Lecture notes: how a nanobody's loops met a small bacterial protein

The target was a DUF5659 domain-containing protein from bacteria; DUF stands for "domain of unknown function". The binder was a nanobody, a single antibody domain that reaches its target mainly through three loops, CDR1, CDR2 and CDR3. Residues in both chains are numbered sequentially along the sequences shown.

Target sequence: MSNKKYAYNYDIEECNQLFKRGVFPIGCGKHNKTGNVFLVFCVSSRYLKVLNDIRFINSQGAENNRTPR

Starting nanobody: QVQLQESGGGLVQPGGSLRLSCAASGDTSNVAEYGWYRQAPGHQRELVAVKFSNGVTGYTESVKGRFTISRDNARKMVYLQMNSLKPEDTAVYYCNARDYKLTSGGVRKYDYWGQGTQVTVSS

Backbone model:
Amino acid sequence: MSNKKYAYNYDIEECNQLFKRGVFPIGCGKHNKTGNVFLVFCVSSRYLKVLNDIRFINSQGAENNRTPR
Amino acid sequence: QVQLQESGGGLVQPGGSLRLSCAASGDTSNVAEYGWYRQAPGHQRELVAVKFSNGVTGYTESVKGRFTISRDNARKMVYLQMNSLKPEDTAVYYCNARDYKLTSGGVRKYDYWGQGTQVTVSS
């Protein structure tokens, strides 16, 4: 089993929104084949609450690929 | 690319239990996150539970200790076991899958949603 406490977030705009709300990564890296940067976050209730707020705000301004009704 | 269908909702008394199911089909090989969200009338949709591809789970504070997200990879199923249900848990519950397409030119994010299943907790 790999690391079970951390999430990799490749969405830099979302990560910046997390930073503005006081949620910071514990590390970063690059995908070994594509070079895409990811940030590593501890998966906590605060991370998830703030992430939900960001994703709700983003869904109000622009649709992602698919959204419910 | 990914289709999701929820089931298992219904009417239940406070303190009761329900198990929601989400059947995933299509190309699920690059899904980074599966999640359950809920939306009550007049409220914003909120994240309830998430399971990442590395096996890590997370829960919103109001359901922690009562709800459990799980996945059956062989059956392409995602579950939400809901125990000790309260009237404030009443909502339409949506299954979500988030896929990242990683290329040397950048990252494209894709969210897939089911149609929802109603959970009603009334005294």
């Amino acid at each position: 089993m790999s690391n079970k406490k951390y999430a990799y977030n490749y969405d830099i705009e979302e990560c910046n929104q997390l930073f503005k709300r006081g949620v910071f990564p514990i590390g970063c890296g690059k995908h070994n084949k594509t070079g895409n940067v990811f940030l590593v976050f501890c998966v906590s209730s605060r991370y998830l609450k703030v992430l939900n707020d960001i994703r709700f705000i983003n869904s109000q301004g622009a649709e992602n690929n698919r959204t419910p009704r | 690319q990914v289709q999701l269908q929820e089931s298992g909702g219904g009417l239940v008394q406070p303190g009761g239990s329900l198990r929601l199911s989400c059947a995933a089909s299509g190309d699920t090989s690059n899904v980074a996150e599966y999640g359950w969200y809920r939306q009550a009338p007049g409220h914003q949709r909120e994240l309830v539970a998430v399971k990442f591809s590395n096996g890590v789970t997370g829960y919103t504070e109001s359901v922690k200790g009562r709800f459990t997200i799980s996945r059956d990879n062989a059956r392409k199923m995602v579950y939400l076991q809901m125990n000790s249900l309260k009237p404030e848990d009443t909502a339409v519950y949506y299954c979500n899958a988030r896929d990242y397409k990683l290329t040397s030119g950048g990252v494209r994010k894709y969210d897939y949603w089911g149609q929802g299943t109603q959970v009603t907790v009334s005294s």

The target's site combined strand residues (Tyr6 to Asn9, His31, Asn36), helix residues (Glu14, Tyr47, Leu48, Asn52, Arg55, Phe56) and loop residues, among them Lys4, Lys5, Tyr10, Asp11, Thr34 and Val43. It therefore offered aromatic surface, acids and bases close together. In the starting design, the binder's Glu33 paired with the target's Arg55, its Arg98 with Glu14 and its Lys109 with Asp11. CDR2 lay over Val43 and its neighbors, while Tyr100, Leu102 and Val107 of CDR3 gathered around Tyr10. All the structures and binding outcomes below were computed, not measured, so each is a prediction. Each variant was compared with the running best, the strongest design up to that point.

The first variant put leucine in place of Asn54 and alanine in place of Asp99. It was a better predicted binder than the start and became the running best. The side chain of Asn54, in CDR2, had hydrogen-bonded to the backbone of the target's Tyr6; Leu54 rested against Tyr8 instead. Residue 99, in CDR3, had no steady target contact before or after. The binder's Phe52 also gained contact with the target's Tyr47. Leucine's greasy side chain probably suited the aromatic Tyr8, though two swaps came together.

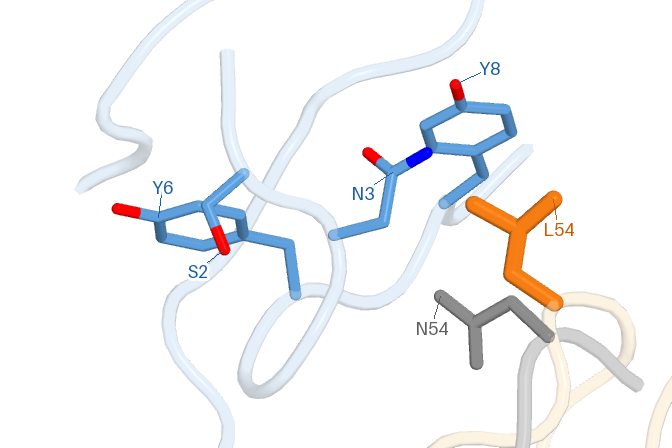
Leucine in place of Asn54, near target residues Ser2, Asn3, Tyr6 and Tyr8, with the old side chain gray, the new one orange and the target's residues blue. Here and below, any dashes link polar atoms that lie close in one sampled model; the text counts only contacts that most of the models share.

The next variant carried aspartate in place of Glu33, lysine in place of Arg98 and proline in place of Asp111. It was far inferior by the score, and the running best stood. The model could not settle on a place for this binder, so its new contacts could not be read. Before the swaps, Glu33 paired with the target's Arg55, and Arg98 with Asp11 and Glu14, while Asp111 had no steady contact. Aspartate and lysine kept the charges, so charge alone does not explain the drop.

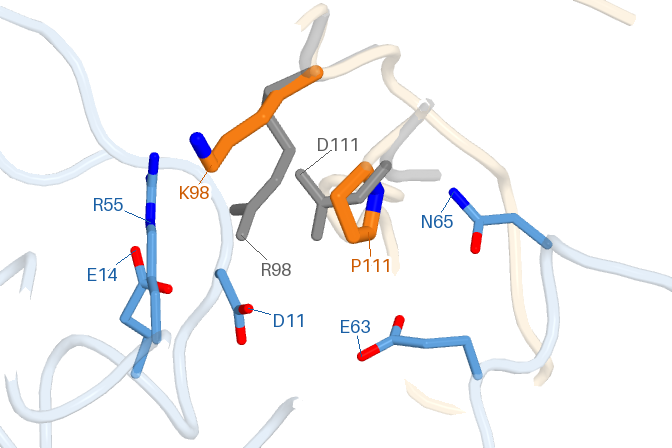
Lysine in place of Arg98 and proline in place of Asp111, laid onto the earlier design's pose, with target residues Asp11, Glu14, Arg55, Glu63 and Asn65.

Then came isoleucine in place of Leu54, arginine in place of Thr103, aspartate in place of Gly106 and serine in place of Asp111. Computed binding went down sharply, and the variant was dropped. Again no dependable placement emerged. Leu54 had rested against the target's Tyr8, Thr103 had used its backbone to hydrogen-bond with Asn36, and Gly106 had only grazed Asn36. The large, charged Arg103 may have crowded that spot, but four swaps together leave the cause open.

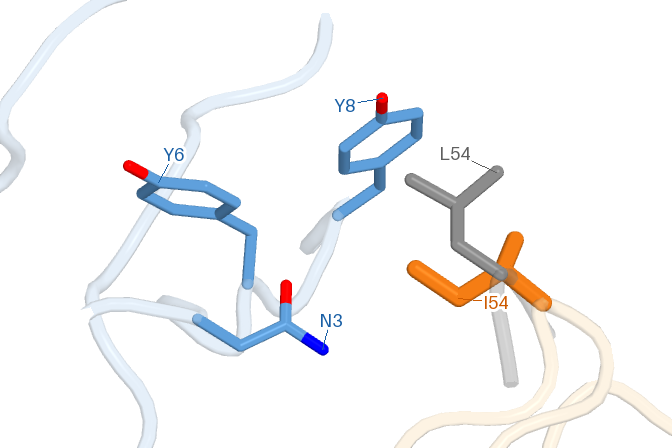
Isoleucine in place of Leu54, with target residues Asn3, Tyr6 and Tyr8.

Two CDR2 positions changed next: methionine in place of Val56 and valine in place of Gly58. This was a much poorer predicted binder, and the running best was kept. Val56 had sat against the target's Lys5 and Val43, and Gly58 had lightly met Val43 and Leu48. Both new side chains were bulkier, which suggests a shortage of room, although the modelled pose was too uncertain to show a clash.

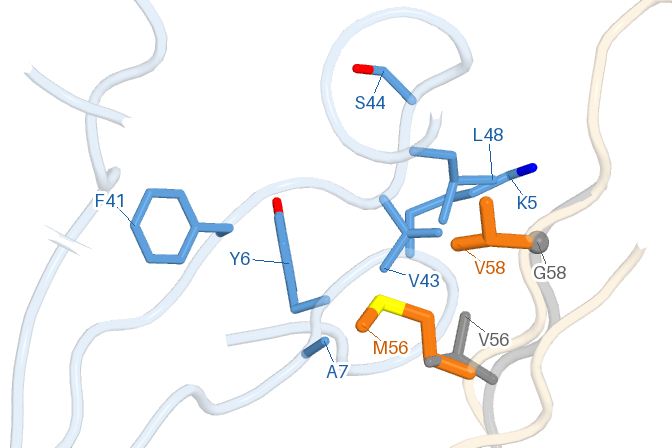
Methionine in place of Val56 and valine in place of Gly58, laid onto the earlier design's pose, with target residues Lys5, Tyr6, Ala7, Phe41, Val43, Ser44 and Leu48.

Another variant had proline in place of Tyr100, alanine in place of Ser104 and asparagine in place of Asp111. By the score it was far inferior, so nothing was carried forward. Tyr100 had lain against the target's Tyr10, and Ser104 had touched Thr34 in passing. Proline lacks an aromatic ring to offer Tyr10, a plausible part of the loss, but the pose was unreliable and the swaps were not separated.

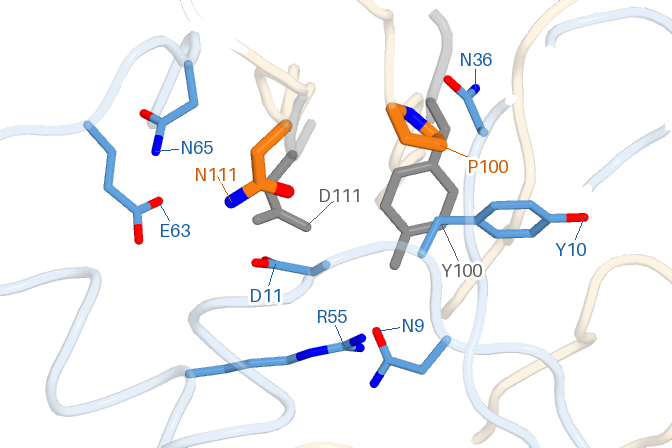
Proline in place of Tyr100 and asparagine in place of Asp111, with target residues Asn9, Tyr10, Asp11, Asn36, Arg55, Glu63 and Asn65.

Tyrosine in place of Val56, asparagine in place of Thr57 and alanine in place of Tyr110 made up the following variant. Computed binding fell a long way, and the running best did not change. Val56 had covered the target's Lys5 and Val43, Thr57 had made slight contact with Val43, and Tyr110 had none that was steady. Tyrosine is much larger than valine, so crowding at 56 is again a reasonable inference, with no trustworthy pose to confirm it.

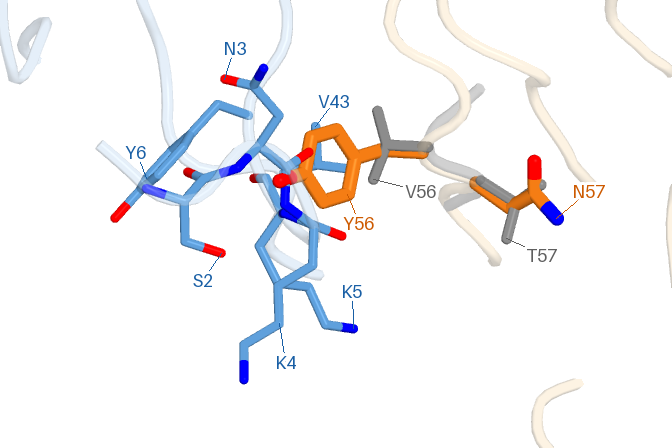
Tyrosine in place of Val56 and asparagine in place of Thr57, laid onto the earlier design's pose, with target residues Ser2, Asn3, Lys4, Lys5, Tyr6 and Val43.

A broader variant placed asparagine at Glu33, alanine at Gly58, asparagine at Tyr59 and threonine at Val107. It was a far poorer predicted binder and was set aside. Glu33 had paired with the target's Arg55; neutral asparagine could not form that salt bridge, a likely cost. Val107 had rested on Tyr10 and Asn36, while Gly58 and Tyr59 had made only light contacts around Leu48. The binder's position was again unresolved, so the four effects stayed tangled.

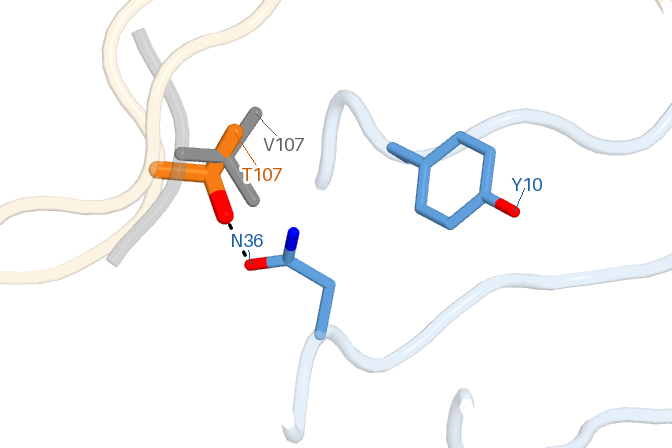
Threonine in place of Val107, with target residues Tyr10 and Asn36.

Next, histidine stood in place of Tyr100 and threonine in place of Ser104. The variant was inferior by the score, though not drastically, and the running best remained. This time the pose could be read. His100 only skimmed the target's Tyr10, where Tyr100 had lain firmly, and Thr104 made slight contact with Lys33 and Thr34. The binder's Lys109 gained a salt bridge with Glu13, but Phe52 lost Tyr47. The weaker contact with Tyr10 probably contributed to the predicted loss.

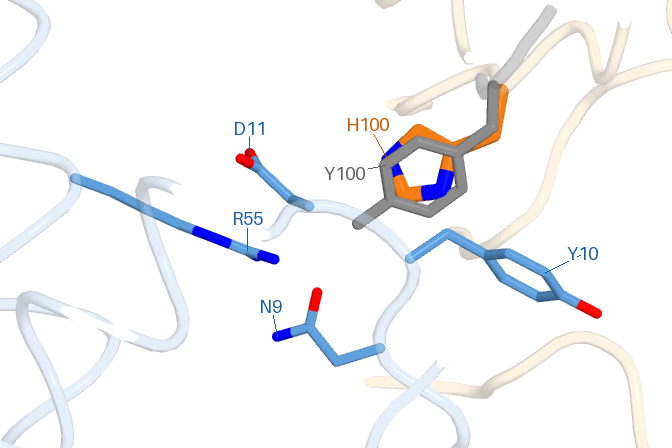
Histidine in place of Tyr100, with target residues Asn9, Tyr10, Asp11 and Arg55.

Proline in place of Leu102 was then paired with threonine in place of Ser104. Computed binding went down, and the earlier design was retained. Leu102 had nestled among the target's Tyr10, His31 and Thr34; Pro102 touched only Asn36, and lightly. Thr104 had no steady contact, and the backbone hydrogen bond from Thr103 to Asn36 disappeared. Losing leucine's greasy contacts likely hurt.

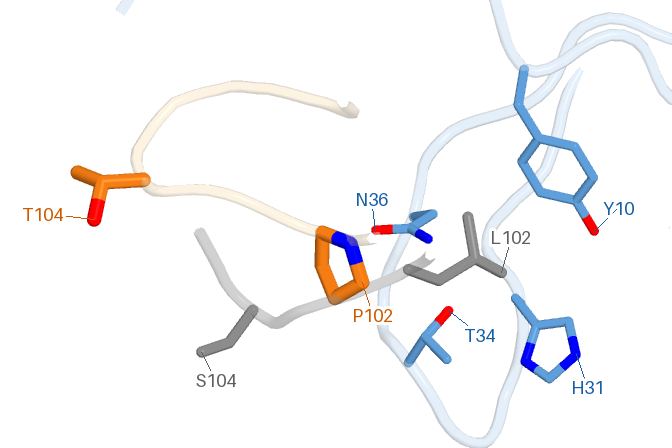
Proline in place of Leu102 and threonine in place of Ser104, with target residues Tyr10, His31, Thr34 and Asn36.

Alanine in place of Val56, glycine in place of Tyr59 and isoleucine in place of Lys109 formed the next variant. It was superior by the score and became the running best, with all three swaps carried forward. Ala56 still met the target's Lys5 and Val43, and Gly59 kept its light touch on Ser45 and Leu48. Ile109 stayed against Asp11 but gave up the salt bridge. Val50 gained Leu48, while Phe52 lost Tyr47 and Lys64 lost its hydrogen bond to Ser45. The contacts do not clearly explain the predicted gain.

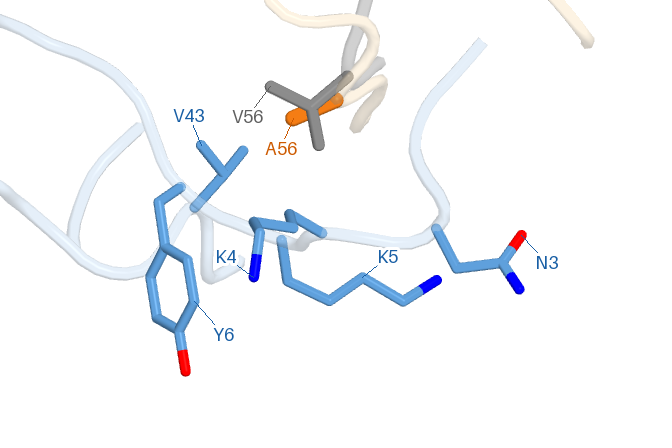
Alanine in place of Val56, with target residues Asn3, Lys4, Lys5, Tyr6 and Val43.

From that design, isoleucine replaced Phe52 and leucine replaced Gly55. The result was a far poorer predicted binder, and neither swap was kept. Phe52 had covered the target's Ala7, Val43 and Leu48, whereas Gly55 had no steady contact. Isoleucine is greasy but lacks the aromatic ring, which may have mattered; without a settled pose, Leu55 could equally have been at fault.

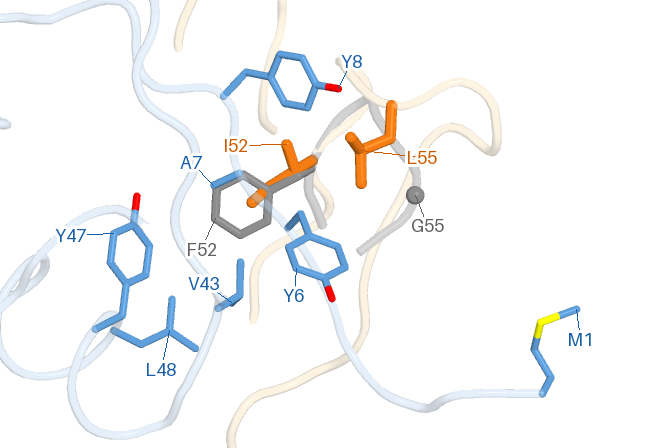
Isoleucine in place of Phe52 and leucine in place of Gly55, with target residues Met1, Tyr6, Ala7, Tyr8, Val43, Tyr47 and Leu48.

Two larger aromatics followed in CDR3: tryptophan in place of Arg98 and phenylalanine in place of Leu102. Computed binding dropped steeply, leaving the running best in place. Arg98 had paired with the target's Asp11 and Glu14 while lying against Arg55, a like charge. Leu102 had filled the space by Tyr10, His31 and Thr34. Tryptophan could not replace the salt bridges, a possible cost, but the placement was unclear and the two swaps were never separated.

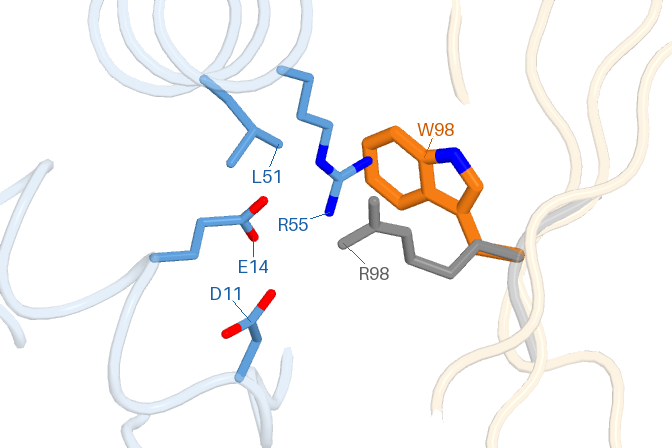
Tryptophan in place of Arg98, laid onto the earlier design's pose, with target residues Asp11, Glu14, Leu51 and Arg55.

A further variant had alanine in place of Leu54, serine in place of Gly58 and asparagine in place of Asp111. It was far inferior by the score and went no further. Leu54 had rested against the target's Tyr8, Gly58 had grazed Leu48, and Asp111 had lightly met Asn64, Asn65 and Arg66. Alanine offers less greasy surface than leucine, a likely weakness beside Tyr8, though the model gave no firm pose to check.

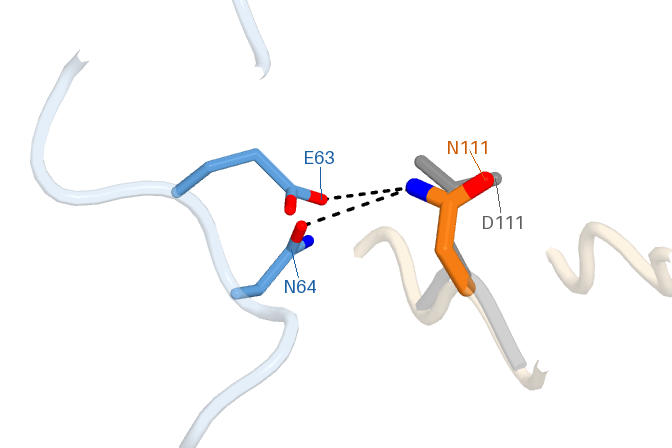
Asparagine in place of Asp111, with target residues Glu63 and Asn64.

Four swaps came next: tryptophan in place of Phe52, arginine in place of Tyr100, isoleucine in place of Leu102 and lysine in place of Tyr112. This was a much poorer predicted binder, so the running best held. Phe52 had covered Ala7, Val43 and Leu48 of the target, Tyr100 had met Tyr10, and Leu102 had met Tyr10, His31 and Thr34. Tyr112 had no steady contact. With three contact residues altered at once and no reliable pose, the contacts cannot assign blame.

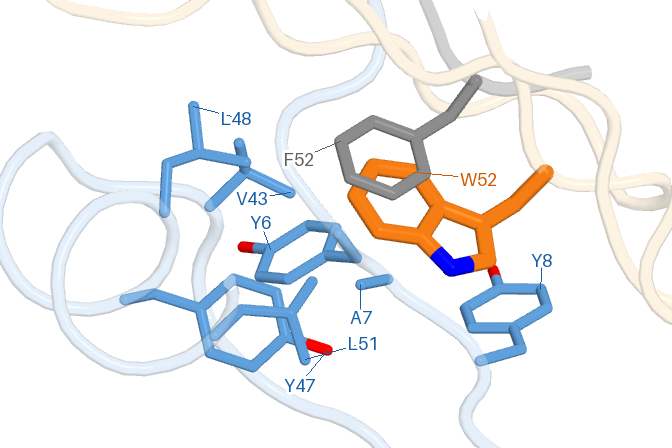
Tryptophan in place of Phe52, with target residues Tyr6, Ala7, Tyr8, Val43, Tyr47, Leu48 and Leu51.

Glutamine then took the place of Ala56, asparagine that of Thr103 and serine that of Asp111. Computed binding went down by a large margin, and the variant was discarded. Ala56 had sat against the target's Lys5 and Val43, and Thr103 had held Asn36 through its backbone. Glutamine is longer and more polar than alanine, so it probably suited this spot less well, though the pose was lost and two other swaps were present.

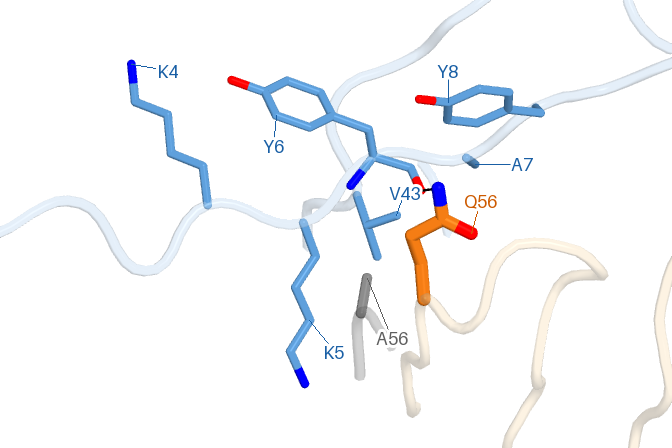
Glutamine in place of Ala56, with target residues Lys4, Lys5, Tyr6, Ala7, Tyr8 and Val43.

The following variant placed asparagine at Tyr100 and glutamate at Asp111. It was a better predicted binder and became the running best. Yet Asn100 only brushed the target's Tyr10, Glu111 touched Asn65 alone, and Arg98 lost its salt bridge with Asp11. Glutamate did preserve the acid at 111, but the listed contacts do not account for the gain.

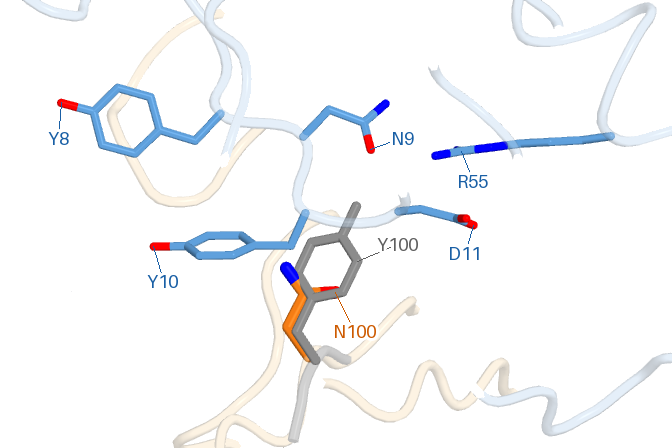
Asparagine in place of Tyr100, with target residues Tyr8, Asn9, Tyr10, Asp11 and Arg55.

One more variant brought tryptophan in place of Arg98, tyrosine in place of Asn100, isoleucine in place of Arg108 and lysine in place of Ile109. It was superior by the score and replaced the running best. Tyr100, restored, lay against the target's Tyr10 and hydrogen-bonded to Asn9. Lys109, also restored, paired with Asp11 and Glu14, though near the like-charged Arg55. Trp98 kept contact with Arg55, Ile108 had no steady contact, and Leu47 lost its backbone hydrogen bond to Asn52. Trp98 removed a positive charge that had sat near Arg55 and Arg66, which may have helped, but the four swaps cannot be separated.

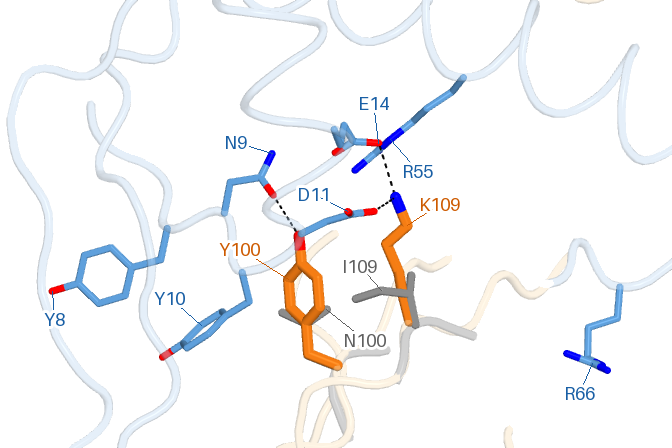
Lysine in place of Ile109 and tyrosine in place of Asn100, with target residues Tyr8, Asn9, Tyr10, Asp11, Glu14, Arg55 and Arg66.

That last variant was the best overall, and by prediction far better than the starting design. It differed from the start at seven positions: Leu54, Ala56, Gly59, Trp98, Ala99, Ile108 and Glu111.

Final nanobody: QVQLQESGGGLVQPGGSLRLSCAASGDTSNVAEYGWYRQAPGHQRELVAVKFSLGATGGTESVKGRFTISRDNARKMVYLQMNSLKPEDTAVYYCNAWAYKLTSGGVIKYEYWGQGTQVTVSS

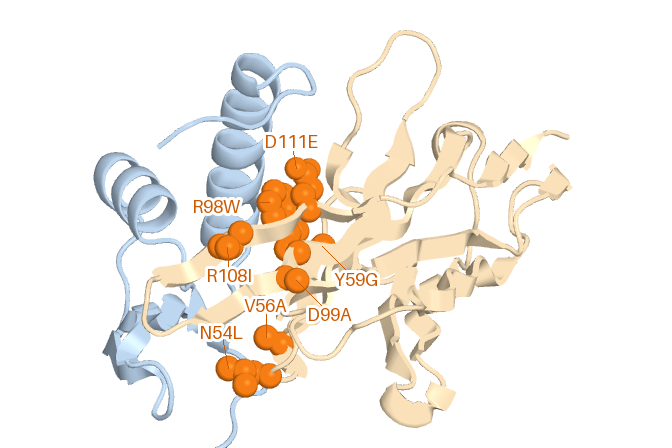
The whole final complex, with the target pale blue, the binder pale orange and the side chains that differ from the start shown as orange spheres.

What, then, does this target want from a binder? The predictions favor a greasy CDR2 surface: Phe52 over Ala7, Val43 and Leu48, and Leu54 by Tyr8. They favor a small residue at 56, where alanine appeared in a gain and methionine, tyrosine and glutamine appeared only in large losses. Gly58 is best left alone, since valine, alanine and serine there all came with large losses, never in isolation.

In CDR3, the predictions favor leucine at 102 beside Tyr10, His31 and Thr34, Val107 near Tyr10 and Asn36, and Thr103, whose backbone holds Asn36. Tyrosine at 100 gives the fullest contact with Tyr10, yet asparagine there also belonged to an improved variant, so the preference is not strict. Lysine at 109 can pair with Asp11 and Glu14, but isoleucine was tolerated too. Tryptophan at 98 can lie against Arg55, though its benefit seems to depend on its neighbors. An acid at 33 can pair with Arg55, and glutamate is the safer choice there. At 111 an acid also looks prudent: proline, serine and asparagine appeared only in failed combinations, though contacts do not show why. Above all, the predictions advise against bulk at 56 and 58, and against disturbing several contact residues at once.